# Changing a nanobody against an Acinetobacter pentapeptide repeat protein

The binder, a nanobody, covers a helical face, a neighboring strand and nearby loops on a pentapeptide repeat-containing protein from an unclassified Acinetobacter. All structures and outcomes here are model predictions, plausible but untested by experiment.

Target: MTQNHEIKNRWTGEVLFTCEIPEGMESGMIARHVAEAAIAADANLRDANLRGADLYDADLRDADLYDADLRDADLRGANLRGANLRGAN

Starting binder: EVQLVESGGGLVQAGGSLRLSCAASGSISSIVIMGWYRQAPGKQRVVVASIDSRGSADYSNSVKGRFTISRDNAKNTVYLQMNSLKPEDTAVYYCWLAKRNKPAYWGQGTQVTVSS

Predicted starting complex, target first:
Amino acid sequence: MTQNHEIKNRWTGEVLFTCEIPEGMESGMIARHVAEAAIAADANLRDANLRGADLYDADLRDADLYDADLRDADLRGANLRGANLRGAN
Amino acid sequence: EVQLVESGGGLVQAGGSLRLSCAASGSISSIVIMGWYRQAPGKQRVVVASIDSRGSADYSNSVKGRFTISRDNAKNTVYLQMNSLKPEDTAVYYCWLAKRNKPAYWGQGTQVTVSS
């Protein structure tokens, strides 16, 4: 069985990115994996709702996270080189 | 549609090494993640490693430090270098990939057997 995972707009709930992640992925990997996939796909993550996301050690290089909601996200060890965090909280 | 072809499995002694390959063909645009799952006899299929198109890799805890995933984007091919193999690594190894907004795709699997 597979699971769809979504990143949504923080204001509207509109789906910004989705992909299927097969069962059997460790729970601590899922949010990091989905965020990395979205960035690799050049998804528009402006206004993304990433509140509470487990992004420990995530590779977020060059991410466009303008106005993203990162409150309560775990960003320890994350690589944010080149990321646009203007307006993000 | 996407086709995935695995190769490189086989029988190896504990402590040895194997390198798996998986080539993707067909509708290969929008591939965002490639990786490997494995299924040991009588067990659920579980993640081994994954890599995105930028080369950012993730590993299950059971293989960290021993396995290395890599990707050749020009060939849409993912590799798994498996070092320091243990009998508990015995499994069918499945290549998989995810595309944006599409179901995940699976290879047919390649058997890896690690004898003690």

Numbering is sequential along each chain, with no antibody scheme. Changed residues are always the binder's, and each mutant is built on and compared with the best design so far.

## Ile33→Arg + Ser53→Asn + Arg100→Asp

Ile33 (CDR1) rests on target His33 and Ala37, Ser53 (CDR2) grazes Ala40, and Arg100 (CDR3) meets Phe17, Ala43 and the Leu16 backbone. With these changes, the binder is predicted to bind less tightly. No reliable pose emerges; arginine may be too large against the helix.

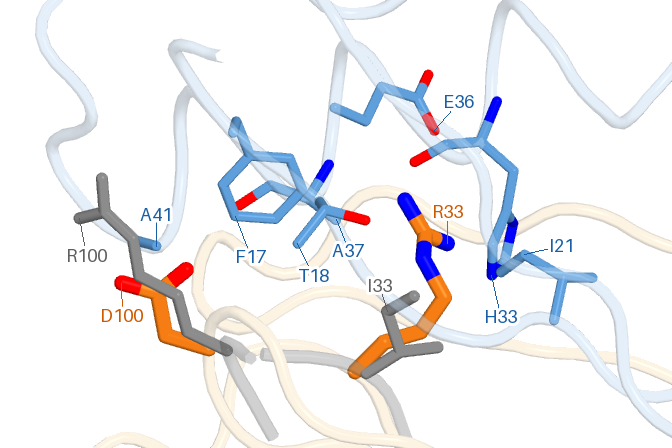
Ile33→Arg and Arg100→Asp, overlaid on the earlier pose near Phe17, His33 and Ala37, with old side chains gray, new ones orange and target residues blue. In every panel, a dashed line is a polar contact in that particular model; the text goes by what most predictions agree on, which may be fewer bonds.

## Ala98→Pro + Arg100→Tyr + Pro103→Phe

In CDR3, Ala98 and Pro103 brush target Glu20, while Arg100 lies against Phe17. Introducing this trio is expected to lower binding. Its placement is uncertain, perhaps because relocating a proline reshapes the loop.

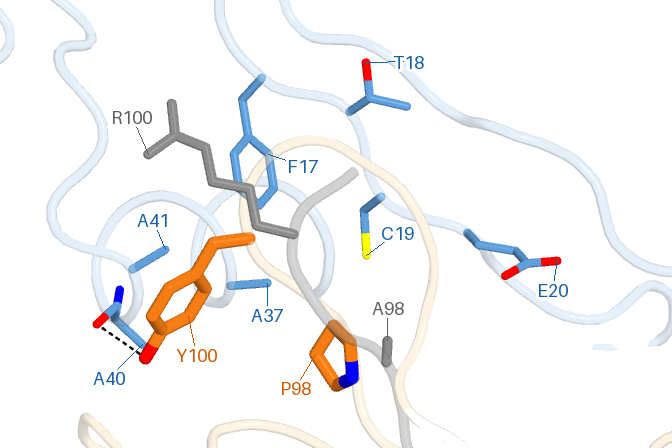
Arg100→Tyr and Ala98→Pro near target Phe17, Glu20 and Ala41.

## Asp52→Lys + Asp58→His + Asn101→Gln

Both CDR2 aspartates sit near target Glu36, and Asp58 also bonds to Arg32 and His33. Asn101 pairs backbones with Thr18. The way I see it, this is a predicted loss for binding. No dependable pose remains, so removing like charges is apparently not enough.

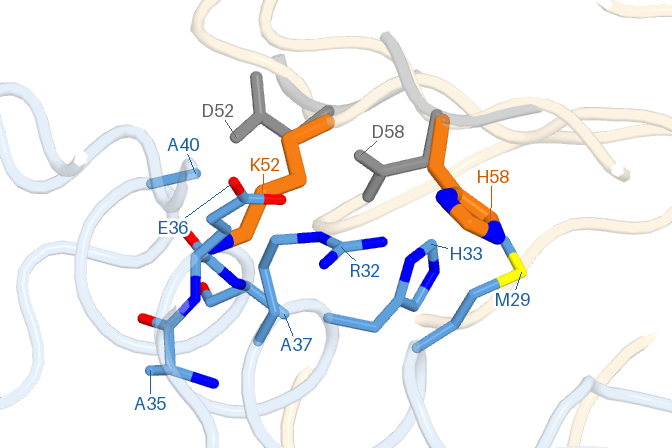
Asp58→His and Asp52→Lys, overlaid on the earlier pose near target Arg32, His33 and Glu36.

## Val32→Leu + Asp58→Leu + Ala98→Leu

Val32 touches target Ala37 and Ala41, Asp58 forms a salt bridge with Arg32, and Ala98 skims Glu20. With three leucines, the modelled binder grips much more tightly and becomes the best design so far.

Leu32 covers target Ala40 and Ala41, Leu58 lies against Met29, Arg32 and His33, and Leu98 makes only light contact. Nonpolar packing and less repulsion from Glu36 may outweigh the lost salt bridge, though no change is isolated.

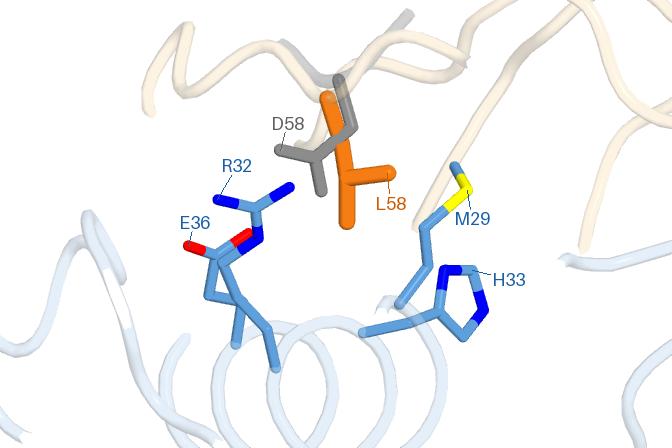
Asp58→Leu beside target Met29, Arg32, His33 and Glu36.

## Ile33→Val + Arg54→Glu + Tyr59→Phe

Ile33 leans on the target helix, Arg54 makes a salt bridge with target Asp59, and Tyr59 grazes Met29. Introducing these changes is predicted to lower binding sharply. The model cannot settle on a pose; glutamate facing aspartate is a plausible cause.

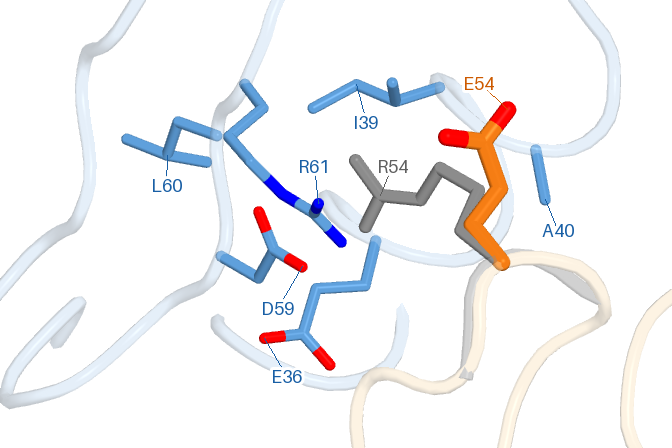
Arg54→Glu, overlaid on the earlier pose near target Ile39, Asp59 and Arg61.

## Trp96→Phe + Pro103→Ile + Ala104→Val

Trp96 contacts target Pro22 and His33, while Pro103 and Ala104 lightly meet the strand at Glu20. I read this mutant as a computed loss for binding. Ile103 and Val104 add strand contacts, but Phe96 no longer reaches His33, so the smaller ring may cost more than they add.

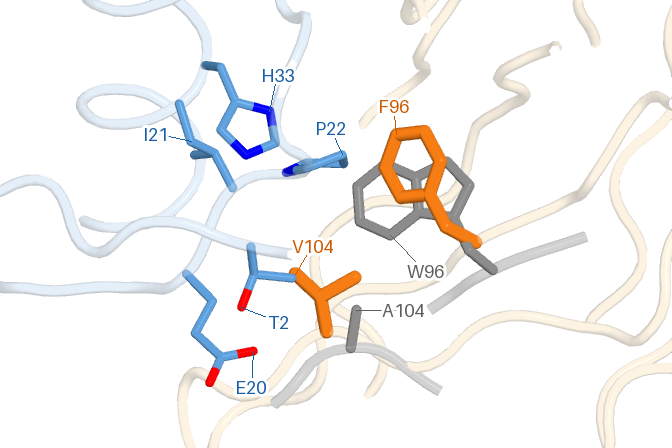
Ala104→Val and Trp96→Phe near target Glu20, Pro22 and His33.

## Ser56→Leu

Ser56 in CDR2 sits against target Asp59. With leucine here, the binder is predicted to bind far less tightly. No credible pose is found, suggesting that a bulky, greasy side chain does not fit this acidic spot.

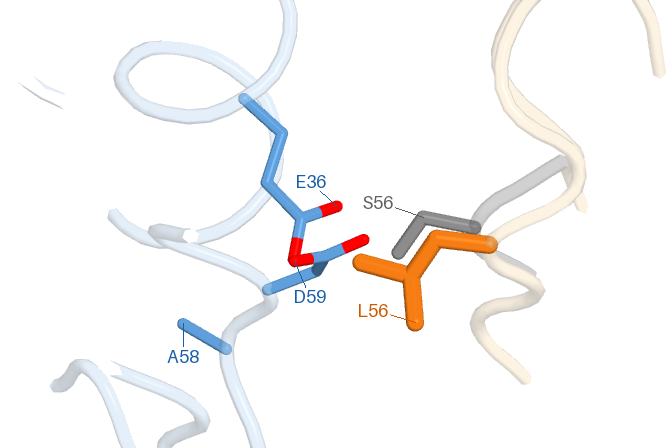
Ser56→Leu beside target Glu36, Ala58 and Asp59.

## Arg54→His

Arg54 touches target Ile39 and binds Asp59 through both charge and a backbone hydrogen bond. Introducing histidine is expected to lower binding. His54 hydrogen-bonds to Asp59 and touches Arg61, but the salt bridge is gone, which probably explains the drop.

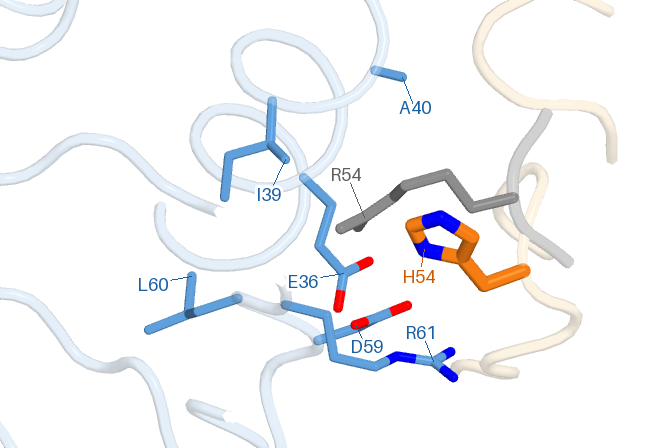
Arg54→His near target Ile39, Asp59 and Arg61.

## Leu32→Arg + Ile33→Trp + Leu58→Tyr

These residues cover the target helix, from Met29 at Leu58 to Ala41 at Leu32. To my eye, the mutant is a heavy predicted loss for binding. It has no trustworthy pose, possibly because larger side chains hold the binder off the helix.

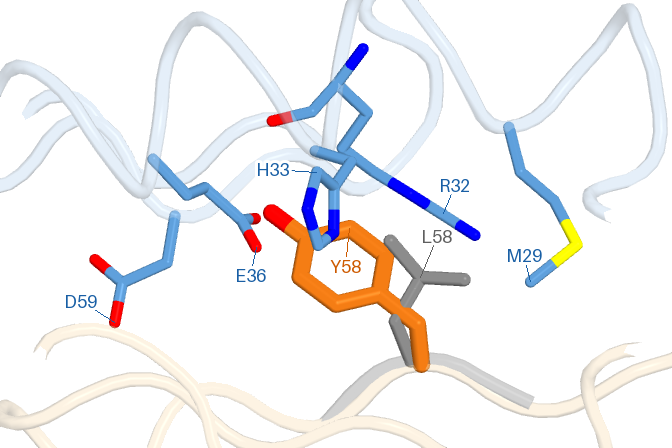
Leu58→Tyr, overlaid on the earlier pose near target Met29, Arg32 and His33.

## Ser50→Asp + Ser53→Ala + Leu58→Ile

Ser50 and Ser53 brush target His33 and Ala40, respectively, and Leu58 rests on Met29, Arg32 and His33. With these changes, predicted binding is much weaker. The pose is unresolved; burying a charge at 50 or altering the branching at 58 could be responsible.

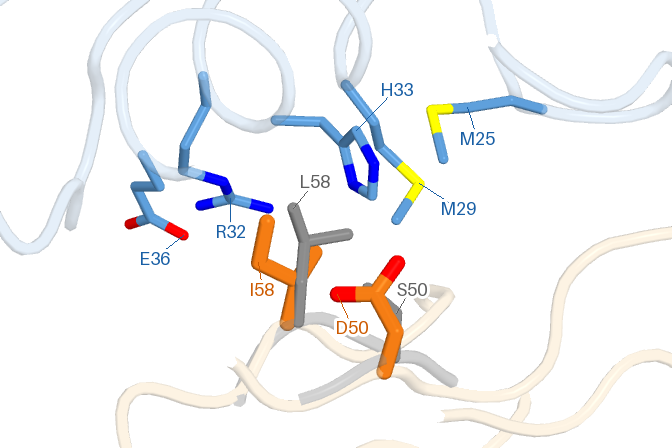
Leu58→Ile and Ser50→Asp near target Met25, Met29 and His33.

## Arg54→Tyr + Leu98→Val + Lys102→Arg

Arg54 pairs with target Asp59, Leu98 skims Cys19, Glu20 and His33, and Lys102 has no lasting partner. Introducing this set is expected to cut binding steeply. No convincing pose appears. Losing the salt bridge may contribute, as with histidine.

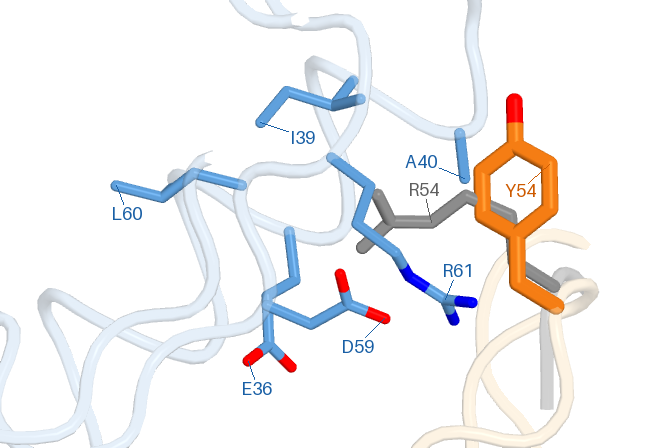
Arg54→Tyr near target Ile39, Asp59 and Arg61.

## Ser50→Asn

Ser50 only just reaches target His33. The way I see it, asparagine is a non-event for predicted binding, and serine stays. Asn50 hydrogen-bonds to His33, but that bond may merely replace one with water.

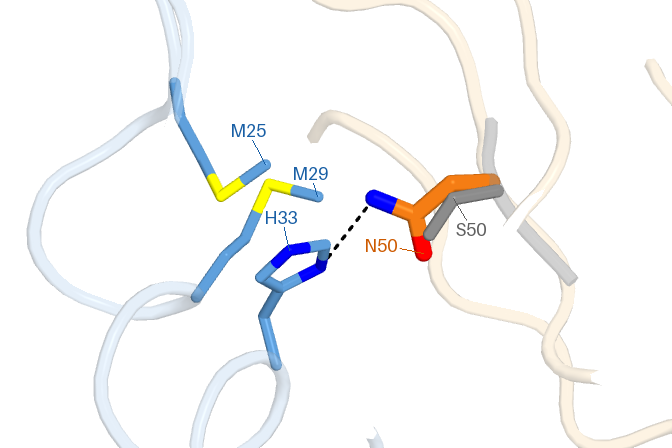
Ser50→Asn beside target Met25, Met29 and His33.

## Ala104→Ile

Ala104 in CDR3 lightly touches target Glu20 and Pro22. With isoleucine, the binder appears in the model to bind more tightly, making this the best design so far.

Ile104 lies against both residues and makes a backbone hydrogen bond with Glu20, although binder Tyr37 loses its hold on Pro22 and Gly24. The larger side chain probably fills space along the strand. Valine made similar contacts, so its companion changes may explain that earlier loss.

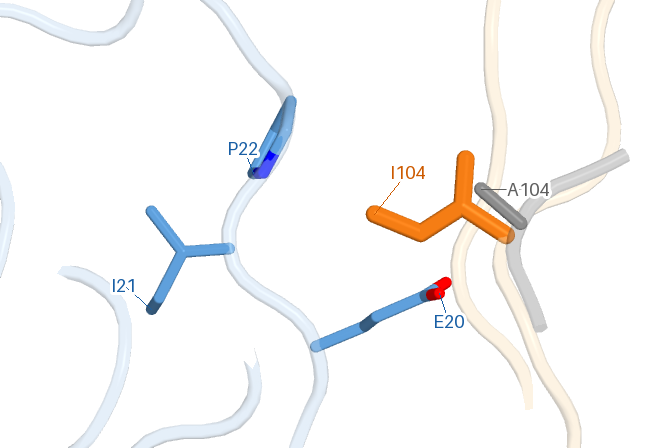
Ala104→Ile against target Glu20, Ile21 and Pro22.

## Ser30→Gly + Ile33→Thr + Ala57→Pro

Ser30 has no steady partner, Ile33 contacts target His33 and Ala37, and Ala57 makes a backbone hydrogen bond to Arg32. Introducing these changes is predicted to leave binding about intact, and they are not kept. Thr33 touches the helix more lightly and Pro57 preserves the bond, suggesting that isoleucine's full packing is dispensable.

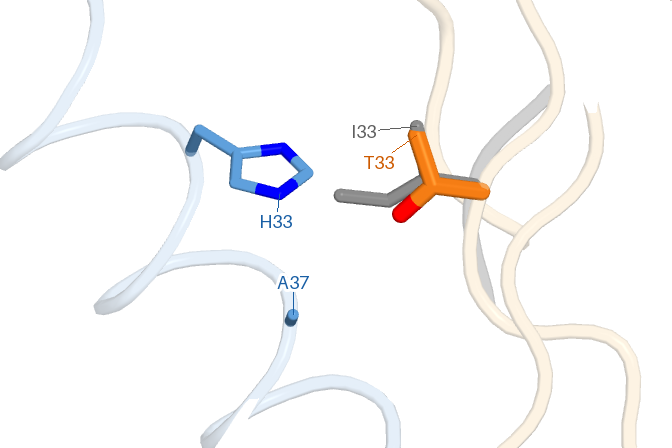
Ile33→Thr beside target His33 and Ala37.

## Ile28→Leu + Ile33→Thr + Arg100→Asn

Ile28 makes no stable target contact, Ile33 sits on the helix, and Arg100 now bonds to the backbone of target Ala41. I count this as a large predicted loss for binding. Thr33 keeps His33, Asn100 loses contact, and binder Ser56 drops its bonds to Arg32 and Glu36. Ser56 lost those in the previous mutant too, so the contacts leave this fall largely unexplained.

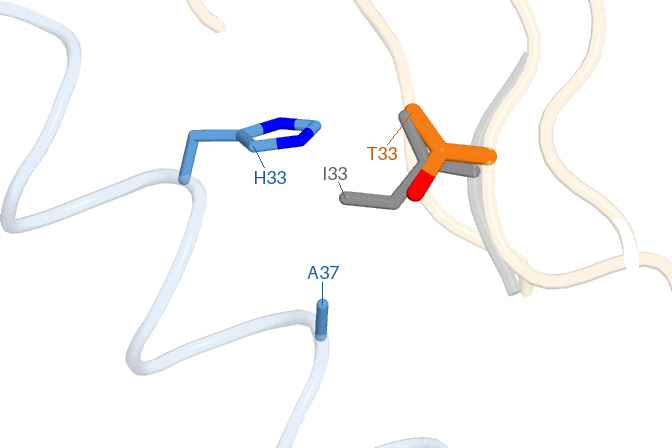
Ile33→Thr near target His33 and Ala37.

## Ile33→Thr + Asp52→Thr + Arg100→Asn

Ile33 and Arg100 touch the helix as before, while Asp52 sits near the like charges of target Glu36 and Asp59. With this combination, the binder is predicted to bind far more tightly and becomes the best design so far.

Thr52 nestles against Glu36, whereas Thr33 and Asn100 touch the target only faintly. Relief of repulsion is a likely reason. However, the previous mutant also differs at position 28, so Asp52→Thr cannot take sole credit.

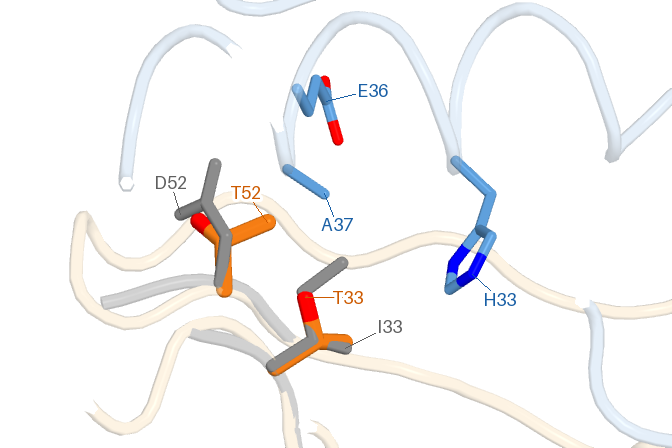
Ile33→Thr and Asp52→Thr near target His33, Glu36 and Ala37.

## Ala57→Tyr

Ala57 meets target Arg32 through its backbone. Introducing tyrosine is expected to lower binding. The bond survives and the ring finds no partner, while binder Leu58 loses target His33, perhaps reflecting a small shift in CDR2.

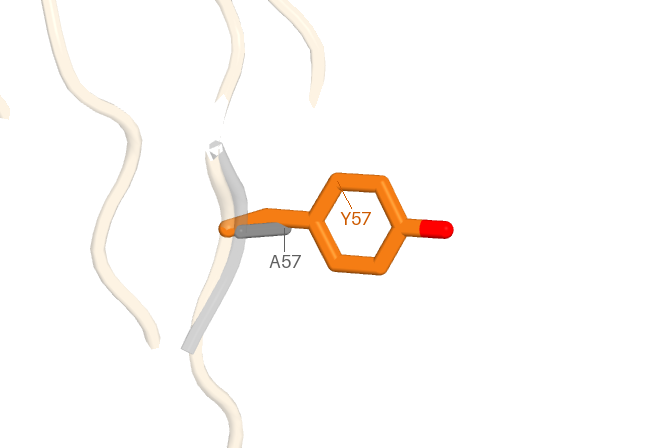
Ala57→Tyr, with no target residue close enough to be drawn.

## Leu32→Met + Ser53→Arg + Leu98→Ser

Leu32 covers target Ala40 and Ala41, Ser53 grazes Ala40, and Leu98 now rests on Cys19. As I see it, this is a major computed loss for binding. Met32 keeps both alanines and Arg53 bonds to the Ala40 backbone, but Ser98 loses contact. The missing nonpolar packing is one suspect.

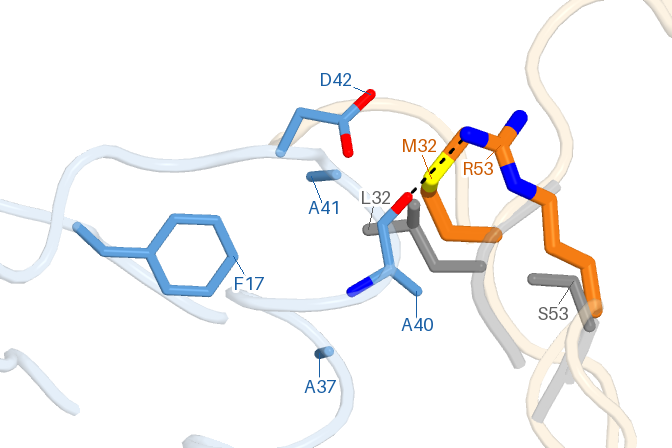
Leu32→Met and Ser53→Arg near target Ala37, Ala40 and Ala41.

## Leu58→Arg + Tyr59→Gln + Leu98→Thr

Leu58 lies on target Met29, Arg32 and His33, Tyr59 brushes Met29, and Leu98 touches Cys19. With these polar replacements, the binder is predicted to bind far less tightly. No firm pose results; Arg58 may repel Arg32, and both leucine contacts are given up.

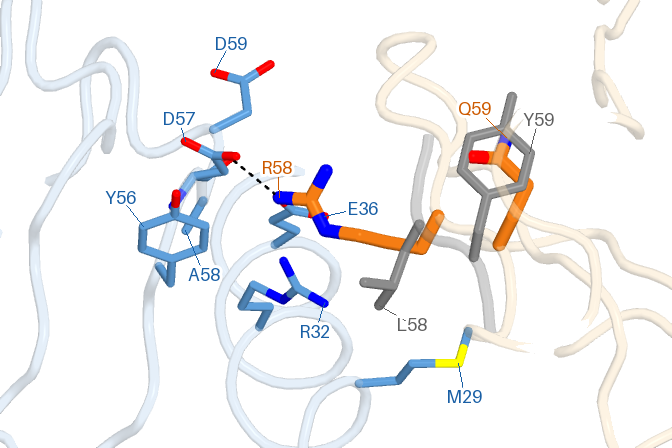
Leu58→Arg and Tyr59→Gln near target Met29, Arg32 and Glu36.

## The final design

The best design overall carries Val32→Leu + Ile33→Thr + Asp52→Thr + Asp58→Leu + Ala98→Leu + Arg100→Asn + Ala104→Ile. Its modelled interface is confident, and its predicted binding is far stronger than at the start.

Final binder: EVQLVESGGGLVQAGGSLRLSCAASGSISSILTMGWYRQAPGKQRVVVASITSRGSALYSNSVKGRFTISRDNAKNTVYLQMNSLKPEDTAVYYCWLLKNNKPIYWGQGTQVTVSS

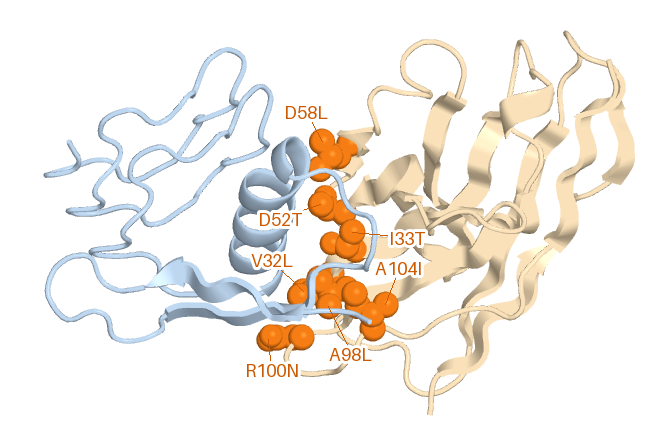
The whole final complex, with the target pale blue, the binder pale orange and side chains that differ from the start as orange spheres.

## What this target wants from a binder

The predictions favor medium-sized nonpolar side chains on the helix: binder Leu32 on target Ala40 and Ala41, and Leu58 on Met29, Arg32 and His33. Along the strand, they favor Leu98 on Cys19, Ile104 on Glu20 and Pro22, and Trp96 spanning Pro22 and His33. Of these, only Ile104 is tested alone. In the binder's framework, Val47 pairs backbones with target Gly24, and Arg45 forms a salt bridge with Glu23.

Around target Glu36 and Asp59, the predictions favor a positive Arg54 with small, neutral, polar residues at binder positions 52 and 56. They argue against bulk at 56, tyrosine at 57 and giving up Arg54. Less certainly, since the changes come in groups, they disfavor charge at 52 or 58, large residues at 33 and shorter ones at 98.